An antibody Fv against a Vibrio DUF732 domain-containing protein

The binder covers a largely helical surface of a DUF732 domain-containing protein from Vibrio, where charged, polar and hydrophobic side chains lie together near the end of the sequence shown. All structures and binding effects described here are computed, and none is measured.

Target sequence: MKKSVTFRLIALALTLFTGTQAMALTVNPPPTTETFIQQARCGGYAAFLAKEANIPQYQDRMFKHIEQAAMTTLALNPDLTEGEAVVTAASEAARQLGWEQANAFHSGNMQTHQKMIMSQYIEQCS

Starting Fv: VH: QITLKESGPTLVKPTQTLTLTCTVSGFSLTSYAVHWIRQPPGKALEWLGVIRPKGETDYNAAFMSRLTITKDNSKNQVVLTMNNMDPVDTATYYCARGEEDDNYFAYWGQGTLVTVSS VL: DIQMTQSPSSLSASVGDRVTITCKASQDISKFVAWYQQKPGKAPKLLIYDASNRATGVPDRFSGSGYGTDFTFTISSLQPEDIATYFCQQDLFVFATFGQGTKLEIK

The predicted pose of the binder on its target:
Amino acid sequence: MKKSVTFRLIALALTLFTGTQAMALTVNPPPTTETFIQQARCGGYAAFLAKEANIPQYQDRMFKHIEQAAMTTLALNPDLTEGEAVVTAASEAARQLGWEQANAFHSGNMQTHQKMIMSQYIEQCS
Amino acid sequence: QITLKESGPTLVKPTQTLTLTCTVSGFSLTSYAVHWIRQPPGKALEWLGVIRPKGETDYNAAFMSRLTITKDNSKNQVVLTMNNMDPVDTATYYCARGEEDDNYFAYWGQGTLVTVSS
Amino acid sequence: DIQMTQSPSSLSASVGDRVTITCKASQDISKFVAWYQQKPGKAPKLLIYDASNRATGVPDRFSGSGYGTDFTFTISSLQPEDIATYFCQQDLFVFATFGQGTKLEIK
């Protein structure tokens, strides 16, 4: 059931924000809408790789990208709660995941799509 | 000319840490990934992990808890560290260059045999 | 994970024979298989990538085919220097998996 990725994103991201881990970013890009979109897209790519390509270590990378996108959301919208920022970031990452799942289905070649997403992730998100 | 060469100890005692160095020439570590692959005597090749141009790593899940791959771009060196060696880890260890989008290997080092024995 | 199963495990043939080795993937890997030659004491040498493409400098007698789960590697006319072990590899995912090998001997 593919909706469980979105549920797990929200649950784990809330754990990150309630823990002592929220302070750990050593370098942040400028907080812009473009930065948010890139961070959330990278979360979606990592989610796709973890789930569809069955590469479990990409789940941790997905959560790191979601955390970064949530921090960018808070910087852009200081009136949001941490929970609202996490939902915003996770929702955008889930939209990207769903888009890639639909493209893979309609392409008829899941394996070629998986290789393409890995290449895009390495180029744009590494 | 593209070359890779593995160096390090050929004999390691059980529980010790193995450190192998892959020295590369003819390409930049900022442009190409380097993989580690091993082959136990008479057995199939086993992929261990990769370090990519920007320093991102991926590891085989079976070895993930005891593997670390690092590099020094300026020295053209990639380093494999493997903790808690066991006699079953006796193998020839290779480094190989990855192509940008591909997971097959056109360029290999000559390999180094590491024996794990008391 | 993706298992790659080769057959046969060993093979004996005469110079000039057509030799065929097969590899079966445990799941659909599209065209993403590579084939290697390995001589004793040497590193593997890439022969075929993406199921059917010869690597640079590989003689025309080496070929590959297949799609999905079933892949074939062929030597059209066996030469004495072709004594080696041959491996398939899935390259769909970064965590490469290799077949157990086929040892080729010449009668």

Residues are numbered sequentially along each chain. Each mutant is made from the running best, initially the starting Fv, and its mutations carry forward only if it ranks higher.

The first mutant combines heavy-chain K54G and D101G, removing a lysine that lies against target S126 and an aspartate that hydrogen-bonds to target S119. It ranks far lower. No reliable binding pose emerges, perhaps because glycines loosen the loops of this particular design.

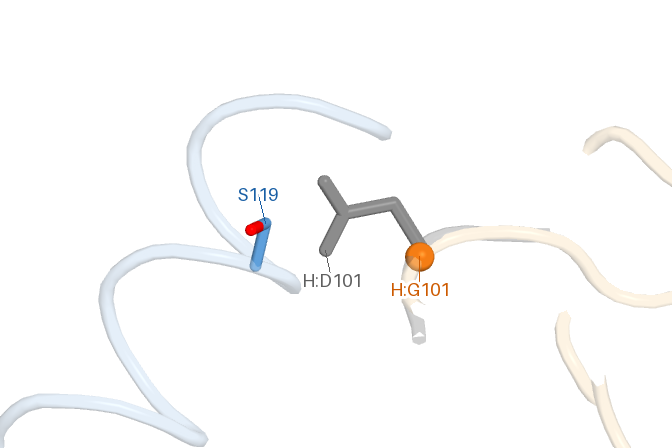
Heavy-chain D101G beside target S119, with the old side chain gray, the new residue orange and the target blue. Here and below, any dashes link polar atoms that lie close in one sampled model; the text counts only contacts that most of the models share.

Heavy-chain D101G next accompanies heavy-chain R52L and light-chain F32Y. The arginine touches target I122 near the like-charged R61, and the phenylalanine meets target Q111, T112 and K115. The ranking is about the same. The leucine reaches target S126, the tyrosine keeps K115, and the glycine backbone bonds to S119. Lost hydrogen bonds to target S126 and Q111 may offset any relief of repulsion.

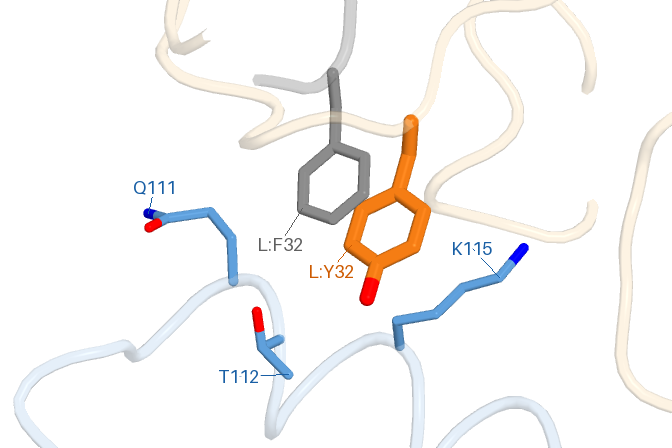
Light-chain F32Y beside target Q111, T112 and K115.

Heavy-chain K54G with light-chain F95L alters residues touching target S126 and I55, respectively. The predicted effect is strongly negative. The Fv cannot be placed reliably, and neither mutation can be blamed separately.

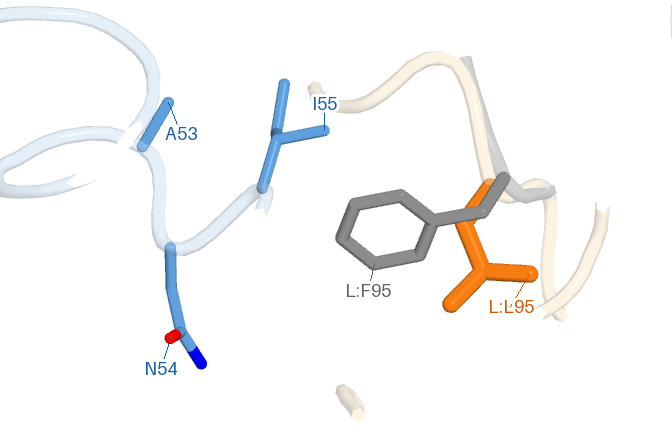
Light-chain F95L near target A53, N54 and I55.

Heavy-chain R52L and light-chain F32Y are then paired alone, again changing the contacts at target I122 and around K115. The predicted effect is neutral. The leucine touches target I122 and S126, and the tyrosine hydrogen-bonds to T112, but the same bonds are lost elsewhere. Comparison with the earlier triple mutant suggests that the heavy-chain D101 side chain is dispensable here.

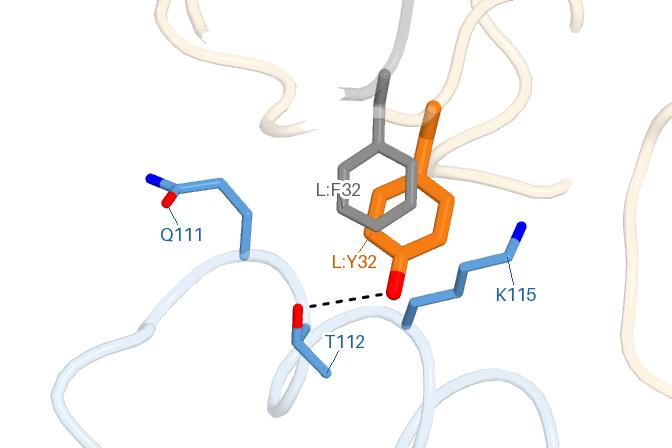
Light-chain F32Y with target Q111, T112 and K115.

Heavy-chain D101W and light-chain L92T replace the partner of target S119 and a leucine resting on target Q111 and K115. The rank is essentially unchanged. The tryptophan covers target I122 and E123 while the threonine only grazes K115, so gains and losses may cancel.

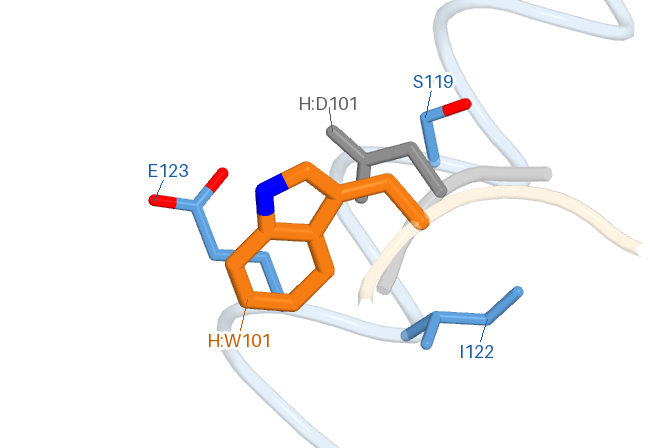
Heavy-chain D101W near target S119, I122 and E123.

Heavy-chain R52L, beside target R61 and I122, is combined with heavy-chain N103F, whose asparagine scarcely reaches target K115. This mutant ranks higher and becomes the running best. The leucine contacts target I122 and S126, and the phenylalanine lies across K115, M118 and I122. Since earlier R52L mutants are neutral, burial of hydrophobic surface by the ring is a plausible cause, although N103F is not tested alone.

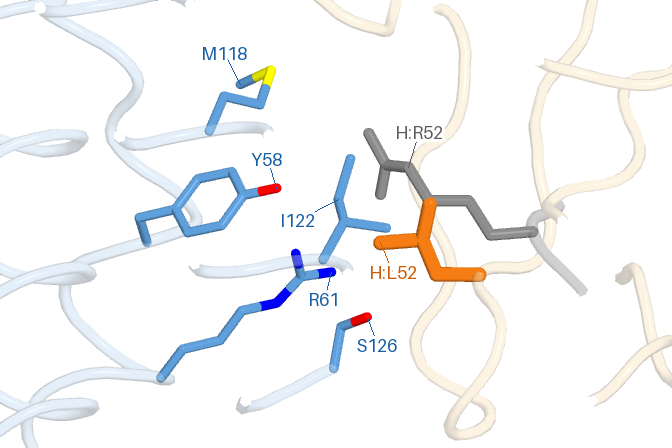
Heavy-chain R52L among target Y58, R61, M118, I122 and S126.

Heavy-chain K54N and light-chain F93R replace a lysine now lying along target Q124, C125 and S126 and a ring set among target A53, I55, Q114 and M118. They are expected to hurt greatly. No dependable pose results; a charge may be poorly suited to that largely nonpolar site.

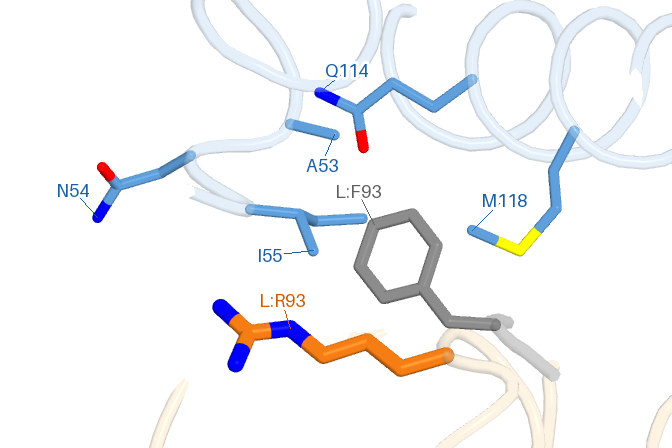
Light-chain F93R near target A53, I55, Q114 and M118.

Light-chain F93Y adds a hydroxyl to the same ring, while light-chain S30R enlarges a serine touching target Q111. The mutant ranks far lower, and its placement is uncertain. Crowding at either position could be responsible.

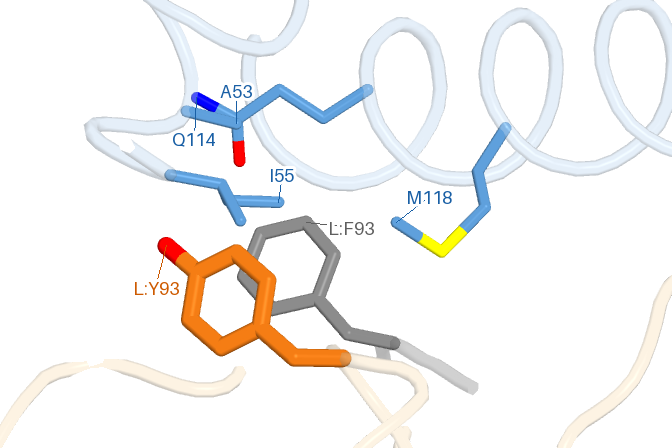
Light-chain F93Y among target A53, I55, Q114 and M118.

Heavy-chain F103L changes the ring on target K115, M118 and I122, and light-chain L92Y changes a contact with target Q111. The predicted effect is sharply negative. Without a trustworthy pose, reduced coverage by leucine and excess bulk from tyrosine both remain possible causes.

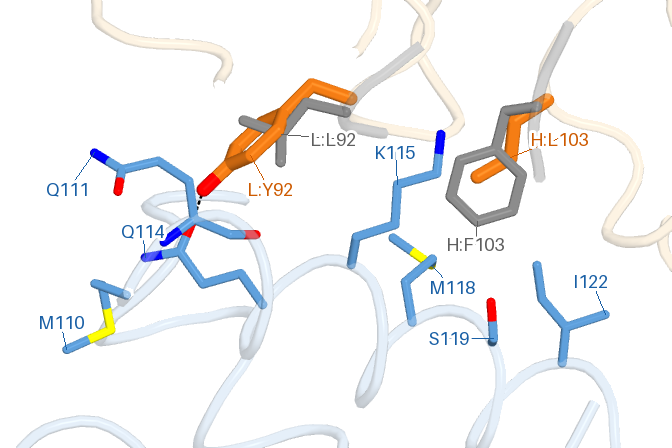
Light-chain L92Y and heavy-chain F103L near target Q111, K115, M118 and I122.

Heavy-chain K54S, D101Y and F103Q alter, respectively, the contacts with the target's terminal residues, S119 and the M118 and I122 patch. Together they rank far lower. The pose is unresolved, though a polar glutamine would plausibly cover that patch poorly.

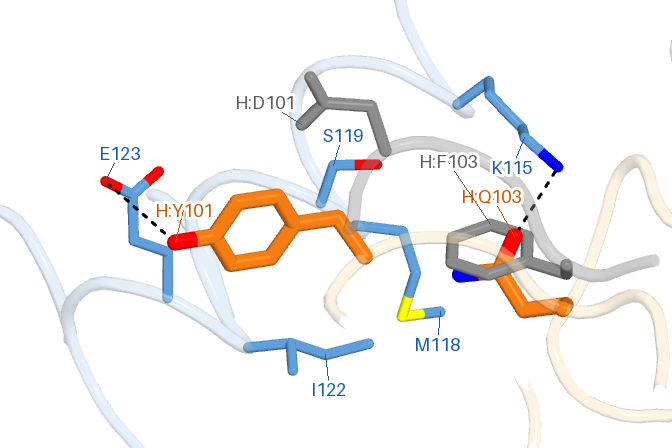
Heavy-chain F103Q and D101Y beside target M118, S119 and I122.

Heavy-chain L52N and K54S change residues touching target S126, and heavy-chain D102W removes an aspartate salt-bridged to target K115. The combination is expected to hurt severely. No convincing complex is modelled; losing the charge pair or the leucine's packing against target I122 may contribute.

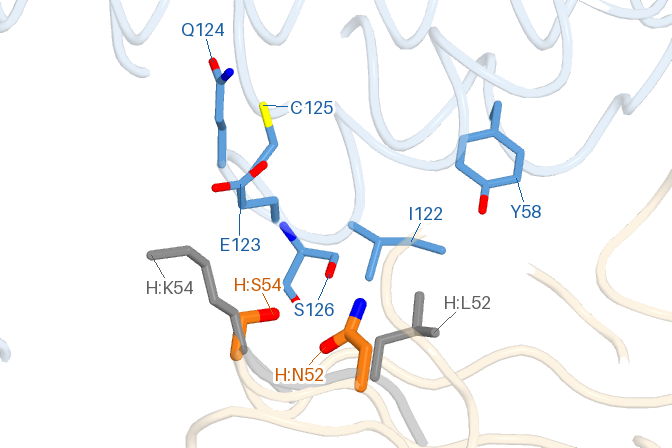
Heavy-chain K54S and L52N near target Y58 and I122 through S126.

Heavy-chain E56W and F103E come with light-chain S30Y. The original glutamate pairs with target R61 and hydrogen-bonds to Y121, the phenylalanine covers the hydrophobic patch, and the serine meets target Q111. The mutant ranks much lower and has no settled pose. Removing an acid from a basic site and placing one against nonpolar residues could both be costly.

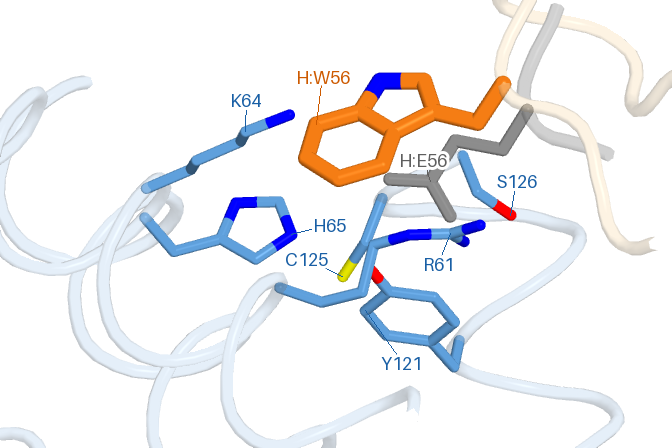
Heavy-chain E56W among target R61, K64, Y121 and S126.

Heavy-chain A106R changes a residue with no persistent target contact, and light-chain F32Y changes the ring against target T112 and K115. The predicted effect is positive, and both enter the running best. The tyrosine adds a hydrogen bond to target T112, while the arginine finds no steady partner. That bond may help, but earlier F32Y mutants are neutral, and an indirect effect of the arginine cannot be excluded.

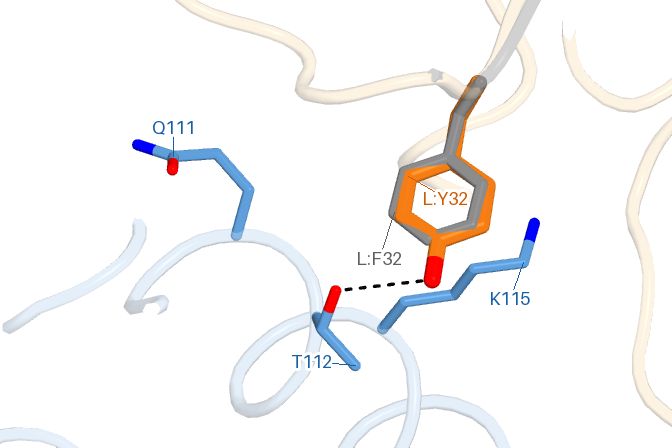
Light-chain F32Y next to target Q111, T112 and K115.

Heavy-chain S31K, at a position without steady contact, joins heavy-chain K54G and D101G, at residues touching target Q124 and S126 and target S119, respectively. The mutant ranks higher and is carried forward. The glycine backbones hydrogen-bond to target S126 and S119, and the new lysine makes no lasting contact. The same glycine pair ranks far lower in the starting Fv, so its effect appears to depend on the surrounding sequence. The contacts do not explain the gain.

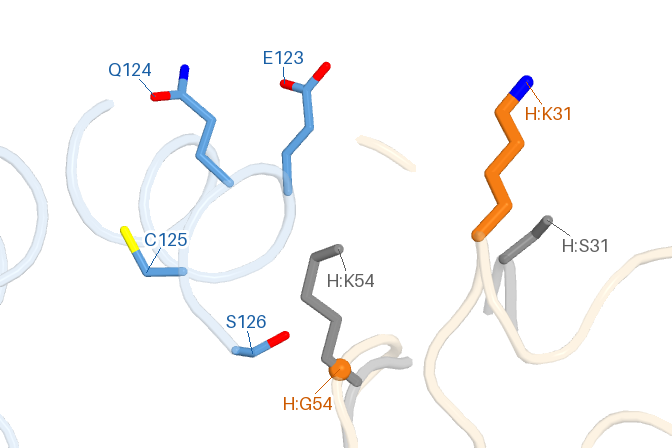
Heavy-chain K54G and S31K with target E123 through S126.

Heavy-chain F103N replaces the ring on target M118 and I122, and light-chain Y32W replaces the hydrogen-bond partner of target T112. The pair is expected to hurt badly. The asparagine only brushes the patch, and the tryptophan retains target K115 but loses T112. Either loss could account for the decline.

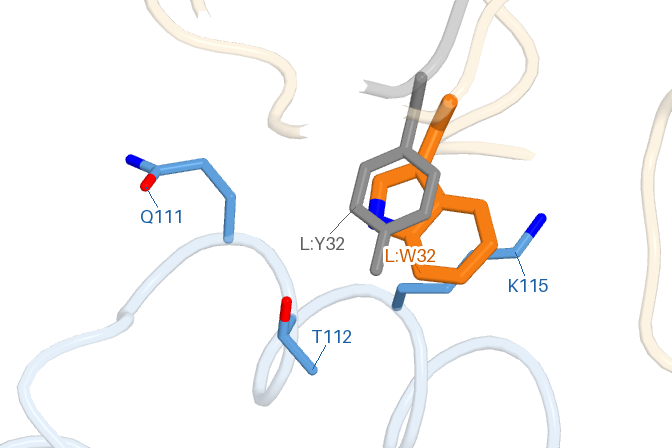
Light-chain Y32W beside target Q111, T112 and K115.

Heavy-chain P53A removes a proline resting on target I122, and light-chain D91M removes an aspartate that holds target K115 by a salt bridge and a backbone hydrogen bond. The predicted effect is strongly negative. The pose shifts, the alanine loses steady contact, the methionine hardly reaches K115, and backbone bonds to target S126 disappear. Loop shape and charge pairing may both matter.

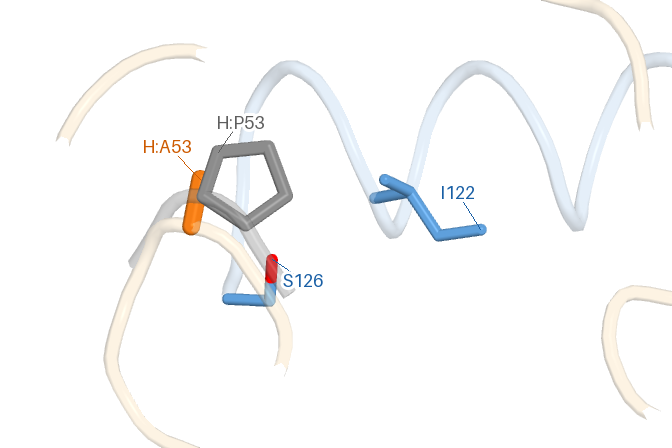
Heavy-chain P53A near target I122 and S126.

Heavy-chain G55L, E56R and F103Y change a glycine backbone-bonded to target S126, a glutamate paired with target R61 and K64, and the ring on target M118 and I122. The mutant ranks far lower. No credible pose is found, and repulsion between the arginine and those basic residues is one likely contributor.

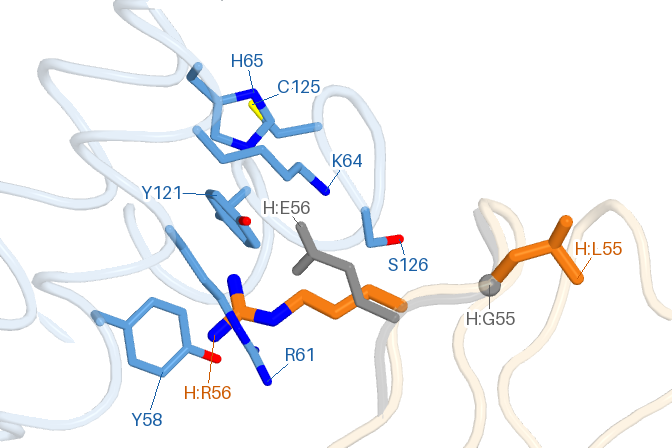
Heavy-chain E56R and G55L near target R61, K64, Y121 and S126.

The overall best design carries heavy-chain S31K, R52L, K54G, D101G, N103F and A106R with light-chain F32Y. It ranks far higher than the starting Fv, and its interface is predicted with confidence.

Final Fv: VH: QITLKESGPTLVKPTQTLTLTCTVSGFSLTKYAVHWIRQPPGKALEWLGVILPGGETDYNAAFMSRLTITKDNSKNQVVLTMNNMDPVDTATYYCARGEEGDFYFRYWGQGTLVTVSS VL: DIQMTQSPSSLSASVGDRVTITCKASQDISKYVAWYQQKPGKAPKLLIYDASNRATGVPDRFSGSGYGTDFTFTISSLQPEDIATYFCQQDLFVFATFGQGTKLEIK

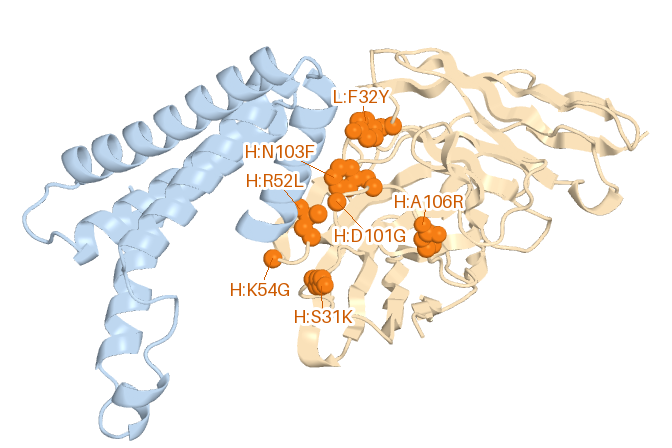
The final complex, with the target pale blue, the binder pale orange and side chains that differ from the start as orange spheres.

The predictions favor a hydrophobic center, with heavy-chain F103, L52 and P53 around target M118 and I122, and light-chain F93 and F95 against target I55. Around it they favor acids facing basic residues: heavy-chain E56 and D58 at target R61, and heavy-chain D102 and light-chain D91 at target K115. Light-chain Y32 supplies a hydroxyl for target T112. Heavy-chain positions 54 to 56 and 101 hold target S126 and S119 through backbone bonds, and glycine at 54 and 101 suffices in the final sequence. Because the mutations come in groups, these individual preferences remain inferences. With that caution, the predictions argue against replacing the phenylalanines at heavy-chain 103 and light-chain 93, removing the paired acids, or giving up the proline at heavy-chain 53.